# Fitting an antibody to a strand surface of mixed grease and charge

The target is a T9SS type A sorting domain-containing protein from Aquiflexum lacus. The site is awkward because its chemistry changes every few residues. Much of it is β-strand, with exposed backbone and greasy side chains such as L28, V49, F60, V61 and L64. Between these lie acids (E24, E51, E54, D65), bases (R47, R62) and polar N26 and N63. A binder must bury the grease without stranding charge.

Target: REITMYRELPPGEILIYPNPGREESNILVQLSGPGKVEIRIFDATGRLVYEEKEKQEGSFVRNLDLRGLSAGMYQVIVNSGNEVMTGRLVKEE

The binder is an antibody Fv. Its residues carry the prefix H: or L: for heavy or light chain; residues without a prefix belong to the target. Numbering simply runs along each chain.

Starting design: VH: EVQLVESGGGLVQPGGSLRLSCATSGYTFILYRMHWMRQAPGKGLEWVAGIDVFFDYTSYADSVKGRFTISVDKSKNTLYLQMNSLRAEDTAVYYCARARHSVGDGRGKKIDVWGQGTLVTVSS VL: DIQMTQSPSSLSASVGDRVTITCRASQDISKELNWYQQKPGKAPKLLIYYTSNLQSGVPSRFSGSGSGTDYTLTISSLQPEDFATYYCQQAYSYPWTFGAGTKVEIK

Here is the predicted structure of the unmutated complex.
């Protein structure tokens, strides 16, 4: 179950679910502590399709509305200053 | 169908307390960031508080920090706002609201669903 | 905090008119500007997000533009159902802040 998987997600790790996603997906990020967080998502050509810079009290989830994306692969990068986490999001038709 | 239904508003004395509820349905509650917004009678909109439901991390407007607590009951898919030390300027319709994070050409943060609102009146 | 200055505070218009509402942020908000419509006694409804993107179900007569600190909502041909109050909102940083609103009334 998703909640059980989250409880076992180590600090410095990222989960993207569902993946592949169709109209939506979620980014779940387990941080080791509070800090400034930068989330970037790039398409296969390196074009930025999402950016967020936010001070976070700790671990977070982002519900992504994927309806603005073409089908394909996207690189998710989360930088918290102490750690950099990466993941691959696949958008299906 | 996504639904957000606020309740718990009413008349309260200055210095009093009130707890608002927002019953949610039609979506996976724990995978969203949720917010409370408010609107004083005849006035504009104000952000009050937000919560990352899955992880229970919260944020507050300076005007309510230390007096209001946003929280959730994940088993009931319900968002709460505990309001303490209420003041006349807290009088407003309170809305719960769901945030999404759009990507691509229309990237960014948006509030895509609002509840109907519940009125809080702080008056002696 | 980012202050949002919205103008005009109110306007009177006729069905079919082109209506323009402006919103200025106290700092660059990188196009993270949303527009909401609110009718009396109802909750706000999202119209436009990230400056120019229409929310699903919003008629194409609504459009948005802008960058940096200056943003505009345009209704190309005002309809009877468009008489409402409109709010801009920056989503760049917390606290999220709104303009004071523009009431669009029947002339």
């Amino acid at each position: 179950r998703e909640i059980t998987m989250y409880r076992e997600l180590p600090p410095g790790e990222i989960l993207i679910y569902p993946n592949p996603g169709r109209e939506e997906s979620n980014i779940l990020v387990q941080l080791s502590g509070p800090g400034k967080v930068e989330i970037r998502i790039f398409d296969a050509t390196g074009r930025l399709v999402y950016e967020e810079k936010e001070k976070q009290e700790g671990s977070f989830v982002r519900n992504l509305d994927l309806r603005g994306l073409s089908a394909g692969m996207y690189q998710v990068i989360v930088n918290s200053g102490n750690e950099v986490m990466t993941g691959r999001l696949v958008k299906e038709e | 169908e996504v639904q957000l239904v606020e309740s718990g508003g009413g008349l309260v004395q200055p210095g009093g307390s009130l707890r608002l509820s927002c019953a949610t349905s039609g979506y996976t509650f724990i995978l969203y960031r949720m917010h409370w917004m408010r609107q004083a009678p005849g006035k504009g909109l104000e952000w009050v508080a937000g919560i990352d439901v899955f992880f229970d991390y919260t944020s507050y407007a300076d005007s309510v920090k230390g007096r209001f607590t946003i929280s959730v009951d994940k088993s009931k898919n319900t968002l709460y706002l505990q309001m303490n030390s209420l003041r006349a300027e807290d009088t407003a319709v309170y809305y719960c609201a769901r945030a999404r994070h759009s990507v691509g050409d229309g990237r960014g943060k948006k509030i895509d669903v609002w509840g109907q609102g519940t009125l809080v009146t702080v008056s002696s | 905090d980012i202050q949002m200055t919205q103008s005009p505070s109110s306007l009177s218009a006729s069905v079919g008119d082109r209506v323009t509402i402006t919103c200025r942020a106290s700092q660059d908000i990188s196009k993270e500007l949303n527009w909401y419509q609110q009718k009396p006694g109802k909750a706000p409804k999202l119209l436009i997000y990230y400056t120019s993107n229409l929310q699903s179900g919003v008629p194409s007569r609504f459009s948005g533009s802008g960058s940096g600190t200056d943003y505009t909502l345009t209704i190309s041909s005002l309809q009877p159902e468009d008489f409402a109050t409109y709010y801009c909102q920056q989503a760049y940083s917390y606290p999220w802040t709104f303009g004071a609103g523009t009431k669009v009334e029947i002339k």

At the start, the main contacts come from the heavy chain. CDR-H1 sits near N26 and N63, CDR-H2 covers L28, F60 and V61, and CDR-H3 runs along Y50 and D65. All structures and outcomes below are computed, by modelling each complex and scoring its interface; nothing is measured. Each round makes its changes on the parent sequence, the best design so far.

## 1. H:F55Y + H:R107Y

With H:F55Y and H:R107Y, the design ranks higher than the parent sequence. In CDR-H2, H:F55 lies against V29, S59, F60 and V61; H:Y55 keeps all four and adds a hydrogen bond to the backbone of V29. In CDR-H3, H:R107 bonds to the backbone of L48 and touches Y50, whereas H:Y107 lies against V49, Y50 and E51. A likely reason is that tyrosine offers both an aromatic face and a polar group to a mixed surface. The pair is not separated, and both changes carry forward.

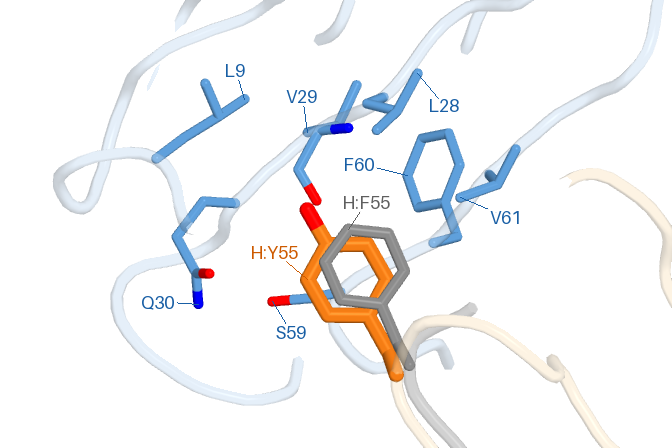
Close-up of H:F55Y near V29, S59, F60 and V61, with the old side chain gray, the new one orange and the target's residues blue. Dashes in these pictures mark polar contacts in a single prediction; the text counts only contacts that most of the models share.

## 2. H:T28A + H:V103I

H:T28A and H:V103I together are disfavored by the calculation. H:T28, in CDR-H1, hydrogen-bonds to E2, and H:A28 has no steady contact. H:V103, in the middle of CDR-H3, rests on Y50, L64, L66 and L69; H:I103 keeps these and reaches I41 and V49 as well. The lost bond is the visible cost, but the contacts do not settle which change matters. Neither is kept.

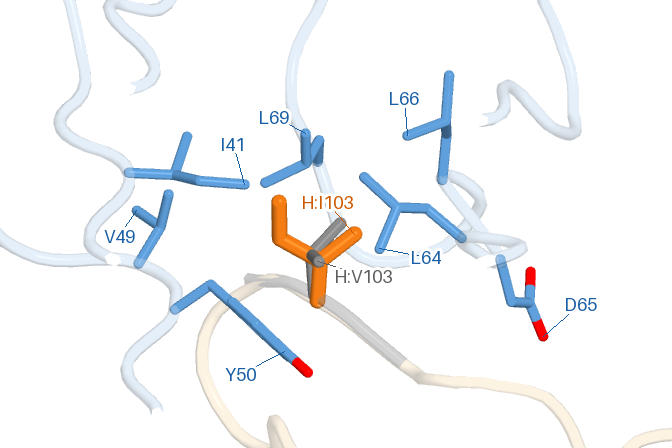
Close-up of H:V103I near I41, V49, Y50, L64 and L69.

## 3. H:F54Y + H:G108R

The combination of H:F54Y and H:G108R is a far poorer predicted binder than the parent sequence. H:F54, in CDR-H2, nestles against Y6, L28 and V61, while H:G108, in CDR-H3, only grazes Y50. The model cannot place the altered design reliably, so there are no new contacts to compare. Arginine's bulk and charge in place of glycine may be hard to accommodate, though the added hydroxyl at 54 could equally contribute. The parent sequence stands.

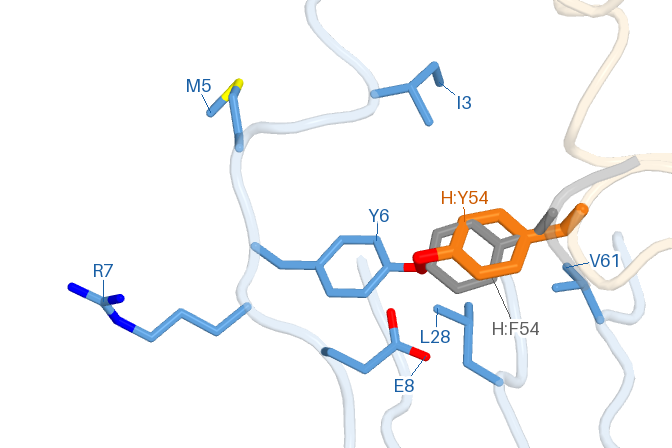
Close-up of H:F54Y near Y6, L28 and V61.

## 4. H:L31N + H:Y55W

Pairing H:L31N with H:Y55W leaves predicted affinity essentially unchanged. In CDR-H1, H:L31 touches Y6, N26 and V61; H:N31 instead hydrogen-bonds to Y17 and keeps N26. H:W55 exchanges the tyrosine's bond to the V29 backbone for one to the F60 backbone, and now touches L28, Q30, S59 and F60. H:T28 loses its bond to E2. Gains and losses plausibly cancel, since one set of polar and aromatic contacts replaces another. Neither change is kept.

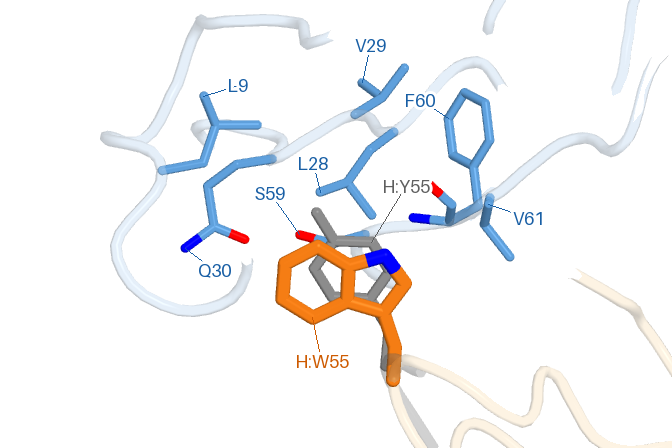
Close-up of H:Y55W near L28, V29, Q30, S59 and F60.

## 5. H:L31N + H:Y57R

H:L31N returns, now beside H:Y57R, and the score is level with the parent sequence. H:N31 again trades Y6 and V61 for a hydrogen bond to Y17. At the edge of CDR-H2, H:Y57 lies on E57 and G58; H:R57 keeps G58 and bonds to the backbone of S59, but shows no salt bridge with E57. H:Y55 gains a bond to Q30, while H:D52 loses its packing on F60. The mixed contacts fit a level result, and the parent sequence is unchanged.

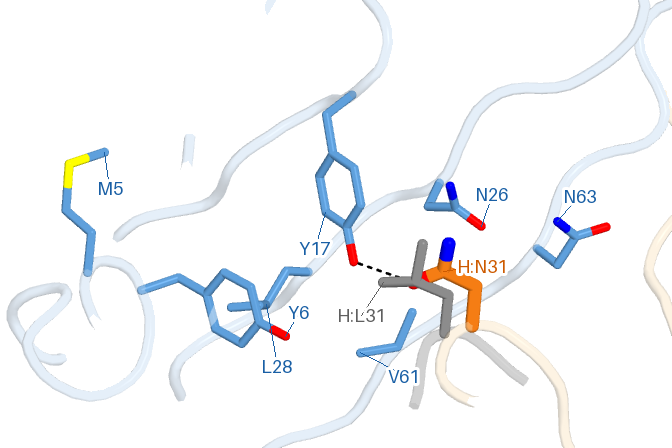
Close-up of H:L31N near Y6, Y17, N26 and V61.

## 6. H:F54V + H:G104L

H:F54V with H:G104L is strongly disfavored by the calculation. H:F54 fills the space beside Y6, L28 and V61, and H:G104, in CDR-H3, pairs backbone to backbone with V49. The model finds no dependable placement for either replacement. Valine is smaller than phenylalanine and probably fills that greasy space less well, but leucine in place of glycine may be just as costly. Both are dropped.

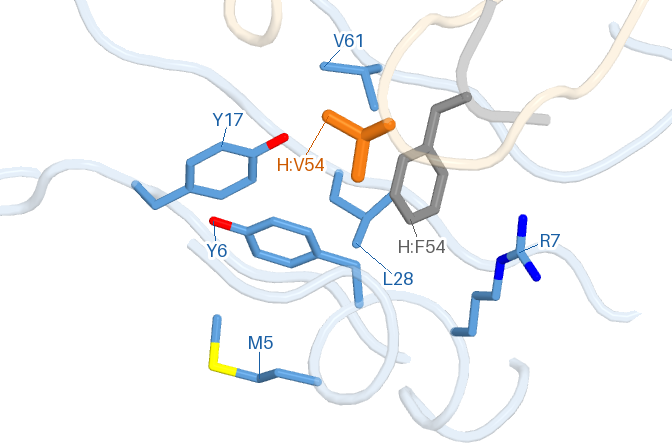
Close-up of H:F54V near Y6, L28 and V61.

## 7. H:L31N + H:R100I

Taken together, H:L31N and H:R100I are superior by the score. H:N31 makes the same exchange as before, gaining Y17. In CDR-H3, H:R100 has a salt bridge with E24 and a hydrogen bond to N63, yet also sits close to the like charge of R67; H:I100 only brushes N63 and D65. Relief from that repulsion may outweigh the lost salt bridge. H:L31N was neutral beside two other partners, but H:R100I is never tried alone, so the credit stays shared. Both carry forward.

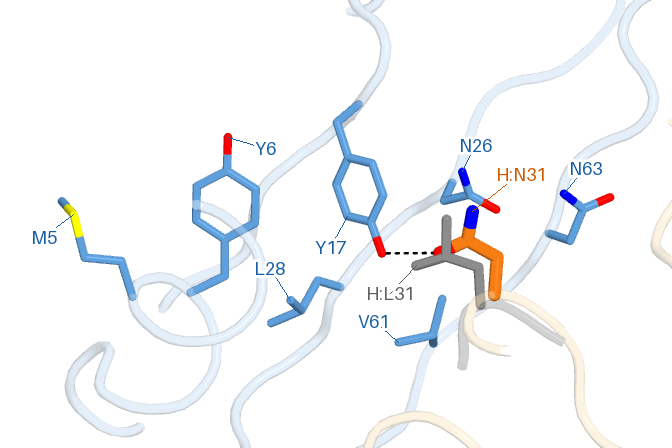
Close-up of H:L31N near Y6, Y17, N26 and V61.

## 8. H:D52W + H:H101L

For H:D52W and H:H101L, predicted affinity decreases sharply. H:D52, in CDR-H2, touches F60 and hydrogen-bonds to the backbone of V61. H:H101, in CDR-H3, lies on Y50 and R62, with side-chain bonds to R62 and the backbone of N63. The altered design has no trustworthy pose. Leucine cannot replace histidine's side-chain hydrogen bonds, which may be part of the cost; the much larger tryptophan may be another. The parent sequence stays.

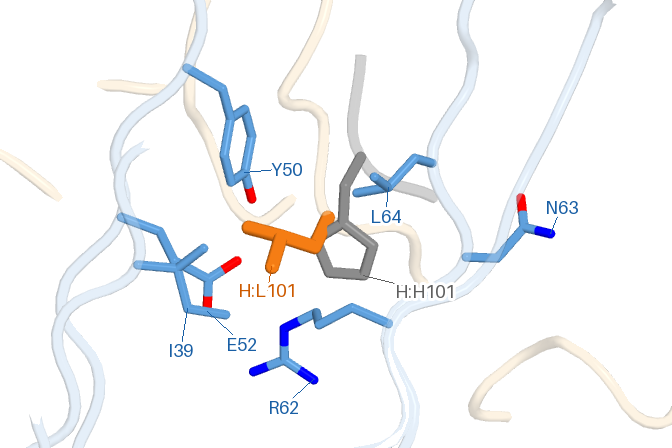
Close-up of H:H101L near Y50, R62, N63 and L64, with the variant laid onto the earlier design's pose.

## 9. H:D56S + L:E32Q

Changing both chains, with H:D56S and L:E32Q, makes no real difference to the score. H:D56, in CDR-H2, has a salt bridge with R7, and H:S56 has no steady contact. L:E32, in CDR-L1, lies against E52 and bonds to the backbone of K53; L:Q32 holds neither. Elsewhere H:K110 gains a salt bridge with D65, which may offset what is lost. Neither change is adopted.

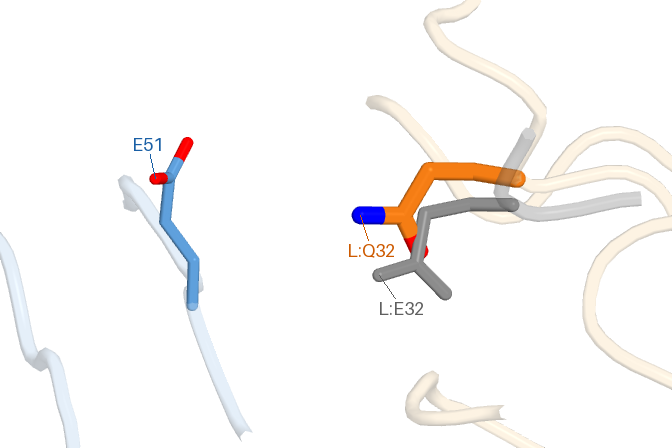
Close-up of L:E32Q near E51, with the old binder laid onto the new pose.

## 10. H:D52Q + H:A99L

H:D52Q plus H:A99L is a better predicted binder than the parent sequence. H:Q52 repeats what H:D52 did, touching F60 and hydrogen-bonding to the backbone of V61, but without a negative charge. At the start of CDR-H3, H:A99 has no steady contact and H:L99 merely grazes N63. H:F54 even loses contacts with I3 and R7. The listed contacts therefore do not explain the gain, nor which change earns it. Both carry forward.

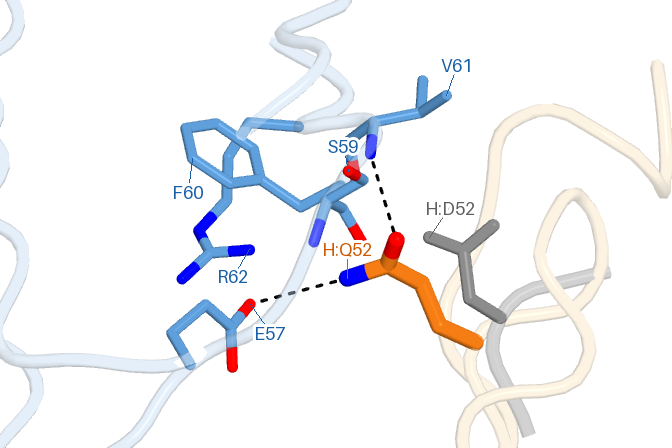
Close-up of H:D52Q near F60 and V61.

## 11. H:Q52Y + H:Y107I

H:Q52Y combined with H:Y107I ranks lower. H:Y52 still touches F60, but its hydrogen bond goes to Q56 rather than the V61 backbone. H:I107 stays on V49 and Y50 and loses E51. New contacts appear elsewhere, including a bond from H:S102 to D65, without rescuing the score. Losing the V61 bond and an aromatic ring may both count. The parent sequence keeps glutamine and tyrosine.

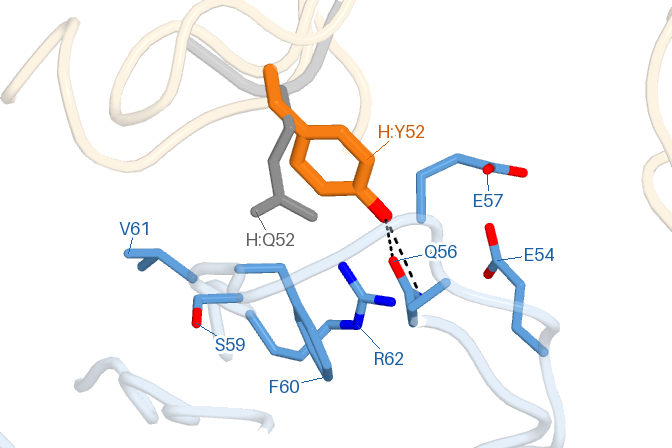
Close-up of H:Q52Y near Q56, F60 and V61.

## 12. H:Y32T + H:F54K

The H:Y32T and H:F54K design is inferior by the score. H:Y32, in CDR-H1, hydrogen-bonds to E24 and lies on N63; H:T32 has no steady contact. H:K54 leaves Y6, L28 and V61 for a salt bridge with E2. One new charge pair probably does not repay the greasy contact given up, though the loss at 32 is mixed in. Both are discarded.

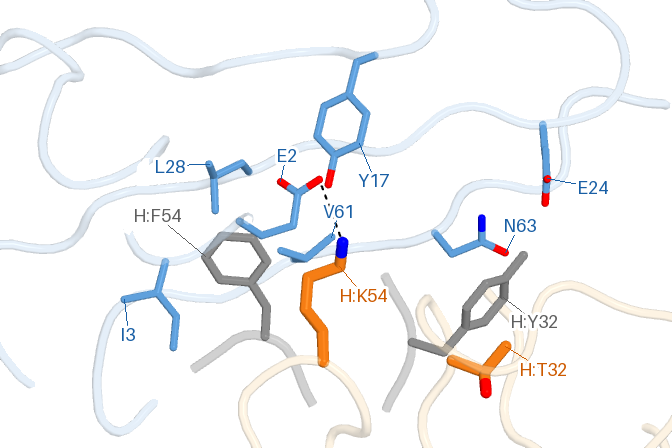
Close-up of H:F54K and H:Y32T near E2, E24, L28, V61 and N63.

## 13. H:Y57G + H:G104F

Together, H:Y57G and H:G104F rank far lower than the parent sequence. H:Y57 now only skims E57 and G58, so H:G57 has little to lose. H:F104 touches G68, but the backbone pairing that H:G104 makes with V49 disappears. A bulky ring where glycine sat probably disturbs that pairing. As the two come together, this remains an inference. The parent sequence is retained.

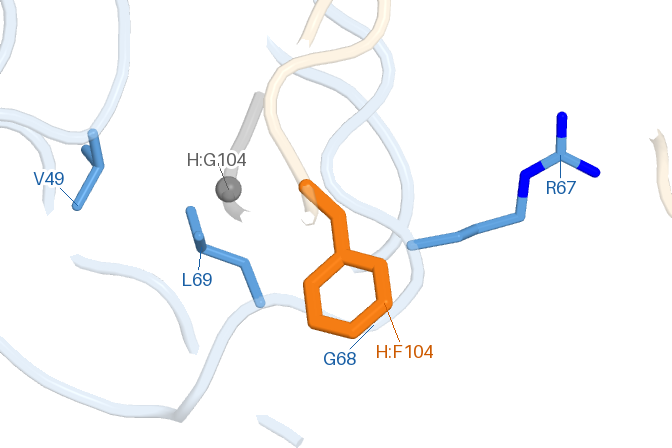
Close-up of H:G104F near V49, G68 and L69.

## 14. H:Y55F + H:Y57V

Swapping in H:Y55F and H:Y57V gives a score on a par with the parent sequence. H:Y55 hydrogen-bonds to Q30 and touches S59 and F60. H:F55 gives up that bond but spreads over L28, Q30, S59, F60 and V61. H:V57 has no steady contact, where tyrosine had only a faint one. Wider greasy contact may compensate for the missing hydrogen bond. Neither change is carried forward.

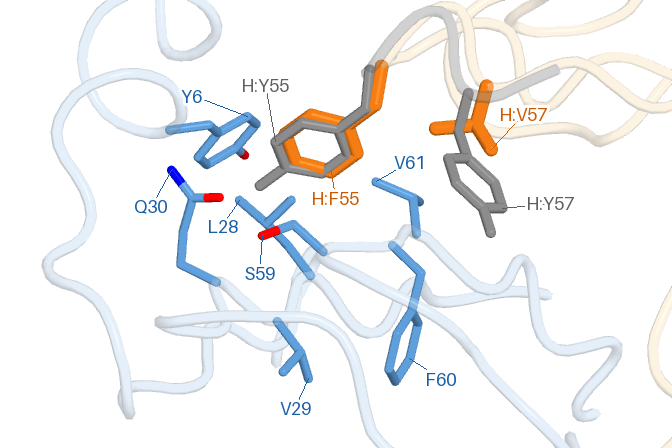
Close-up of H:Y55F and H:Y57V near L28, Q30, S59, F60 and V61.

## 15. H:H101V + H:S102M

H:H101V alongside H:S102M makes a poorer predicted binder. H:H101 touches Y50, R62 and N63, and its side chain hydrogen-bonds to N63. H:V101 lies on Y50 and L64, keeping the backbone pairing with D65 but losing the one with N63. H:M102 packs against D65, which H:S102 barely reached. Valine's inability to make side-chain hydrogen bonds is a plausible cause, though methionine beside an acid may add to it. Histidine and serine remain.

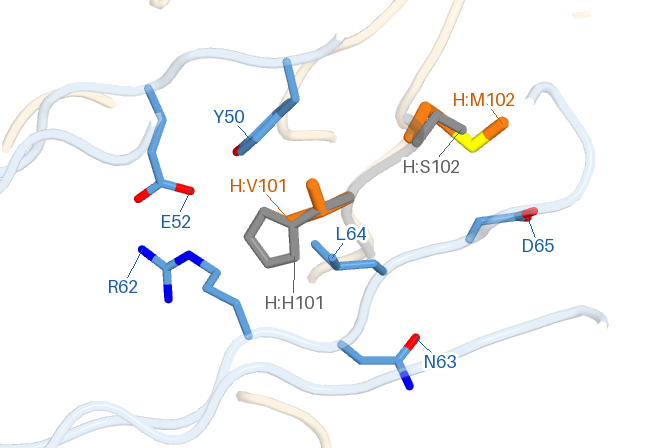
Close-up of H:H101V and H:S102M near Y50, R62, N63, L64 and D65.

## 16. H:Y32T + H:I100L

Using H:Y32T with H:I100L is disfavored by the calculation. H:T32 loses the hydrogen bond to E24 and only brushes N63. H:L100 settles against D65, and H:T28 picks up a bond to E24. Threonine is much smaller than tyrosine, so it probably cannot cover the same ground. This is the second drop involving H:Y32T, each time with a different partner. The parent sequence stays as it is.

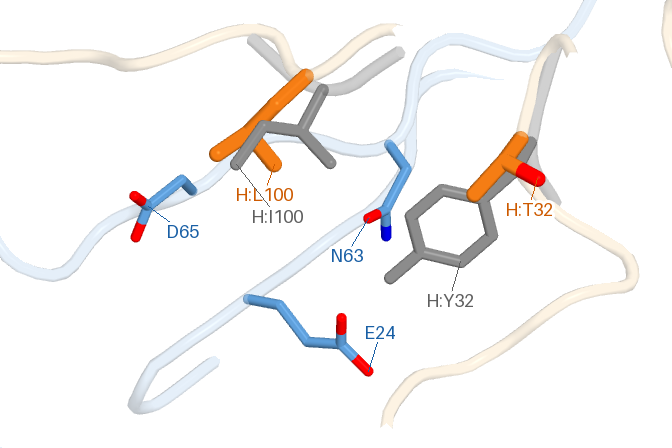
Close-up of H:I100L and H:Y32T near E24, N63 and D65.

## 17. H:N31T + H:I100Q

The H:N31T and H:I100Q version scores about the same as the parent sequence. H:T31 leaves Y17, touches I3 and N26, and hydrogen-bonds to N26 and N63. H:Q100 lies against D65, but H:Y32 loses its bond to E24. Threonine, like asparagine, is small and polar, which may be why it serves here. Neither change is taken up.

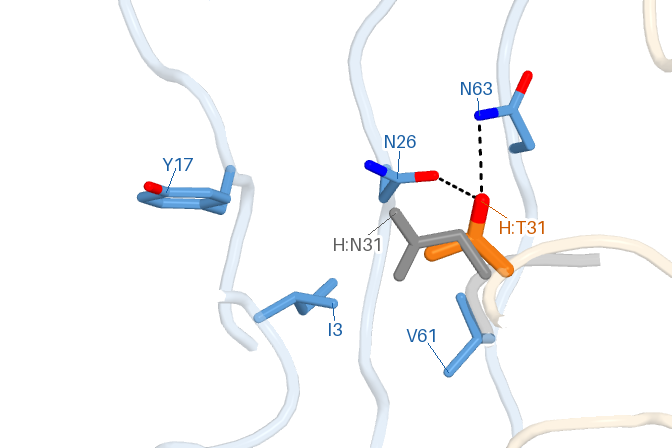
Close-up of H:N31T near I3, Y17, N26 and N63.

## 18. H:V103E + H:Y107A

With H:V103E and H:Y107A, the predicted binder is far poorer. H:V103 is surrounded by I41, V49, Y50, L64 and L69, and H:Y107 covers V49, Y50 and E51. The model offers no reliable pose for the changed design. Burying glutamate's charge among greasy residues is a likely cost, while alanine removes an aromatic ring. The two effects cannot be separated, and both changes are rejected.

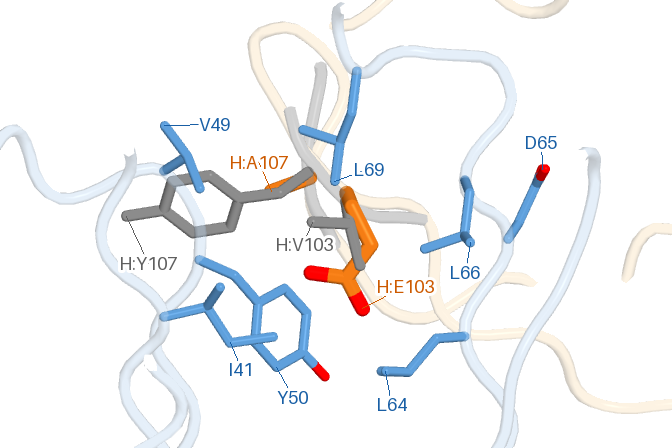
Close-up of H:V103E and H:Y107A near I41, V49, Y50, L64 and L69.

## The best design

The overall best is the design from round 10, carrying H:L31N, H:D52Q, H:F55Y, H:A99L, H:R100I and H:R107Y. It ranks far above the start, and its predicted interface is confident.

Best design: VH: EVQLVESGGGLVQPGGSLRLSCATSGYTFINYRMHWMRQAPGKGLEWVAGIQVFYDYTSYADSVKGRFTISVDKSKNTLYLQMNSLRAEDTAVYYCARLIHSVGDGYGKKIDVWGQGTLVTVSS VL: DIQMTQSPSSLSASVGDRVTITCRASQDISKELNWYQQKPGKAPKLLIYYTSNLQSGVPSRFSGSGSGTDYTLTISSLQPEDFATYYCQQAYSYPWTFGAGTKVEIK

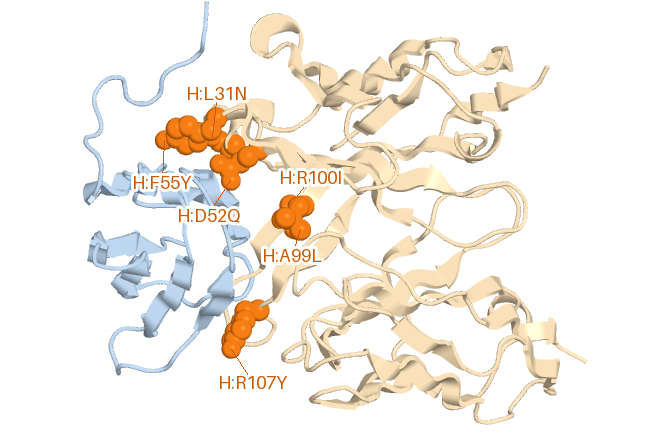
The whole final complex, with the target pale blue, the binder pale orange and the side chains that differ from the start shown as orange spheres.

## What this target wants from a binder

The predictions favor a greasy core with polar contacts around it. Every round changed two residues, so each lesson is a tendency, not proof.

At H:54, phenylalanine is favored against Y6, L28 and V61; tyrosine, valine and lysine all appear in designs that fall. H:103 favors a modest aliphatic residue, and a charge there looks risky. H:107 favors tyrosine over V49 and Y50. H:55 accepts tyrosine, phenylalanine or tryptophan, so an aromatic ring seems to matter more than its exact identity.

Around that core, H:32 favors tyrosine, which reaches E24 and N63, and H:101 favors histidine, which can hydrogen-bond to N63. H:31 suits small polar residues. H:52 favors glutamine, which holds the V61 backbone; larger aromatic residues there accompany losses. H:104 favors glycine, whose backbone pairs with V49.

Some positions look forgiving. H:100 does not seem to need its arginine, despite the salt bridge it made, and substitutions at H:56, H:57 and L:32 show no clear benefit. The predictions advise against bulk at H:104, charge in the greasy core, and trading broad contact for a single salt bridge.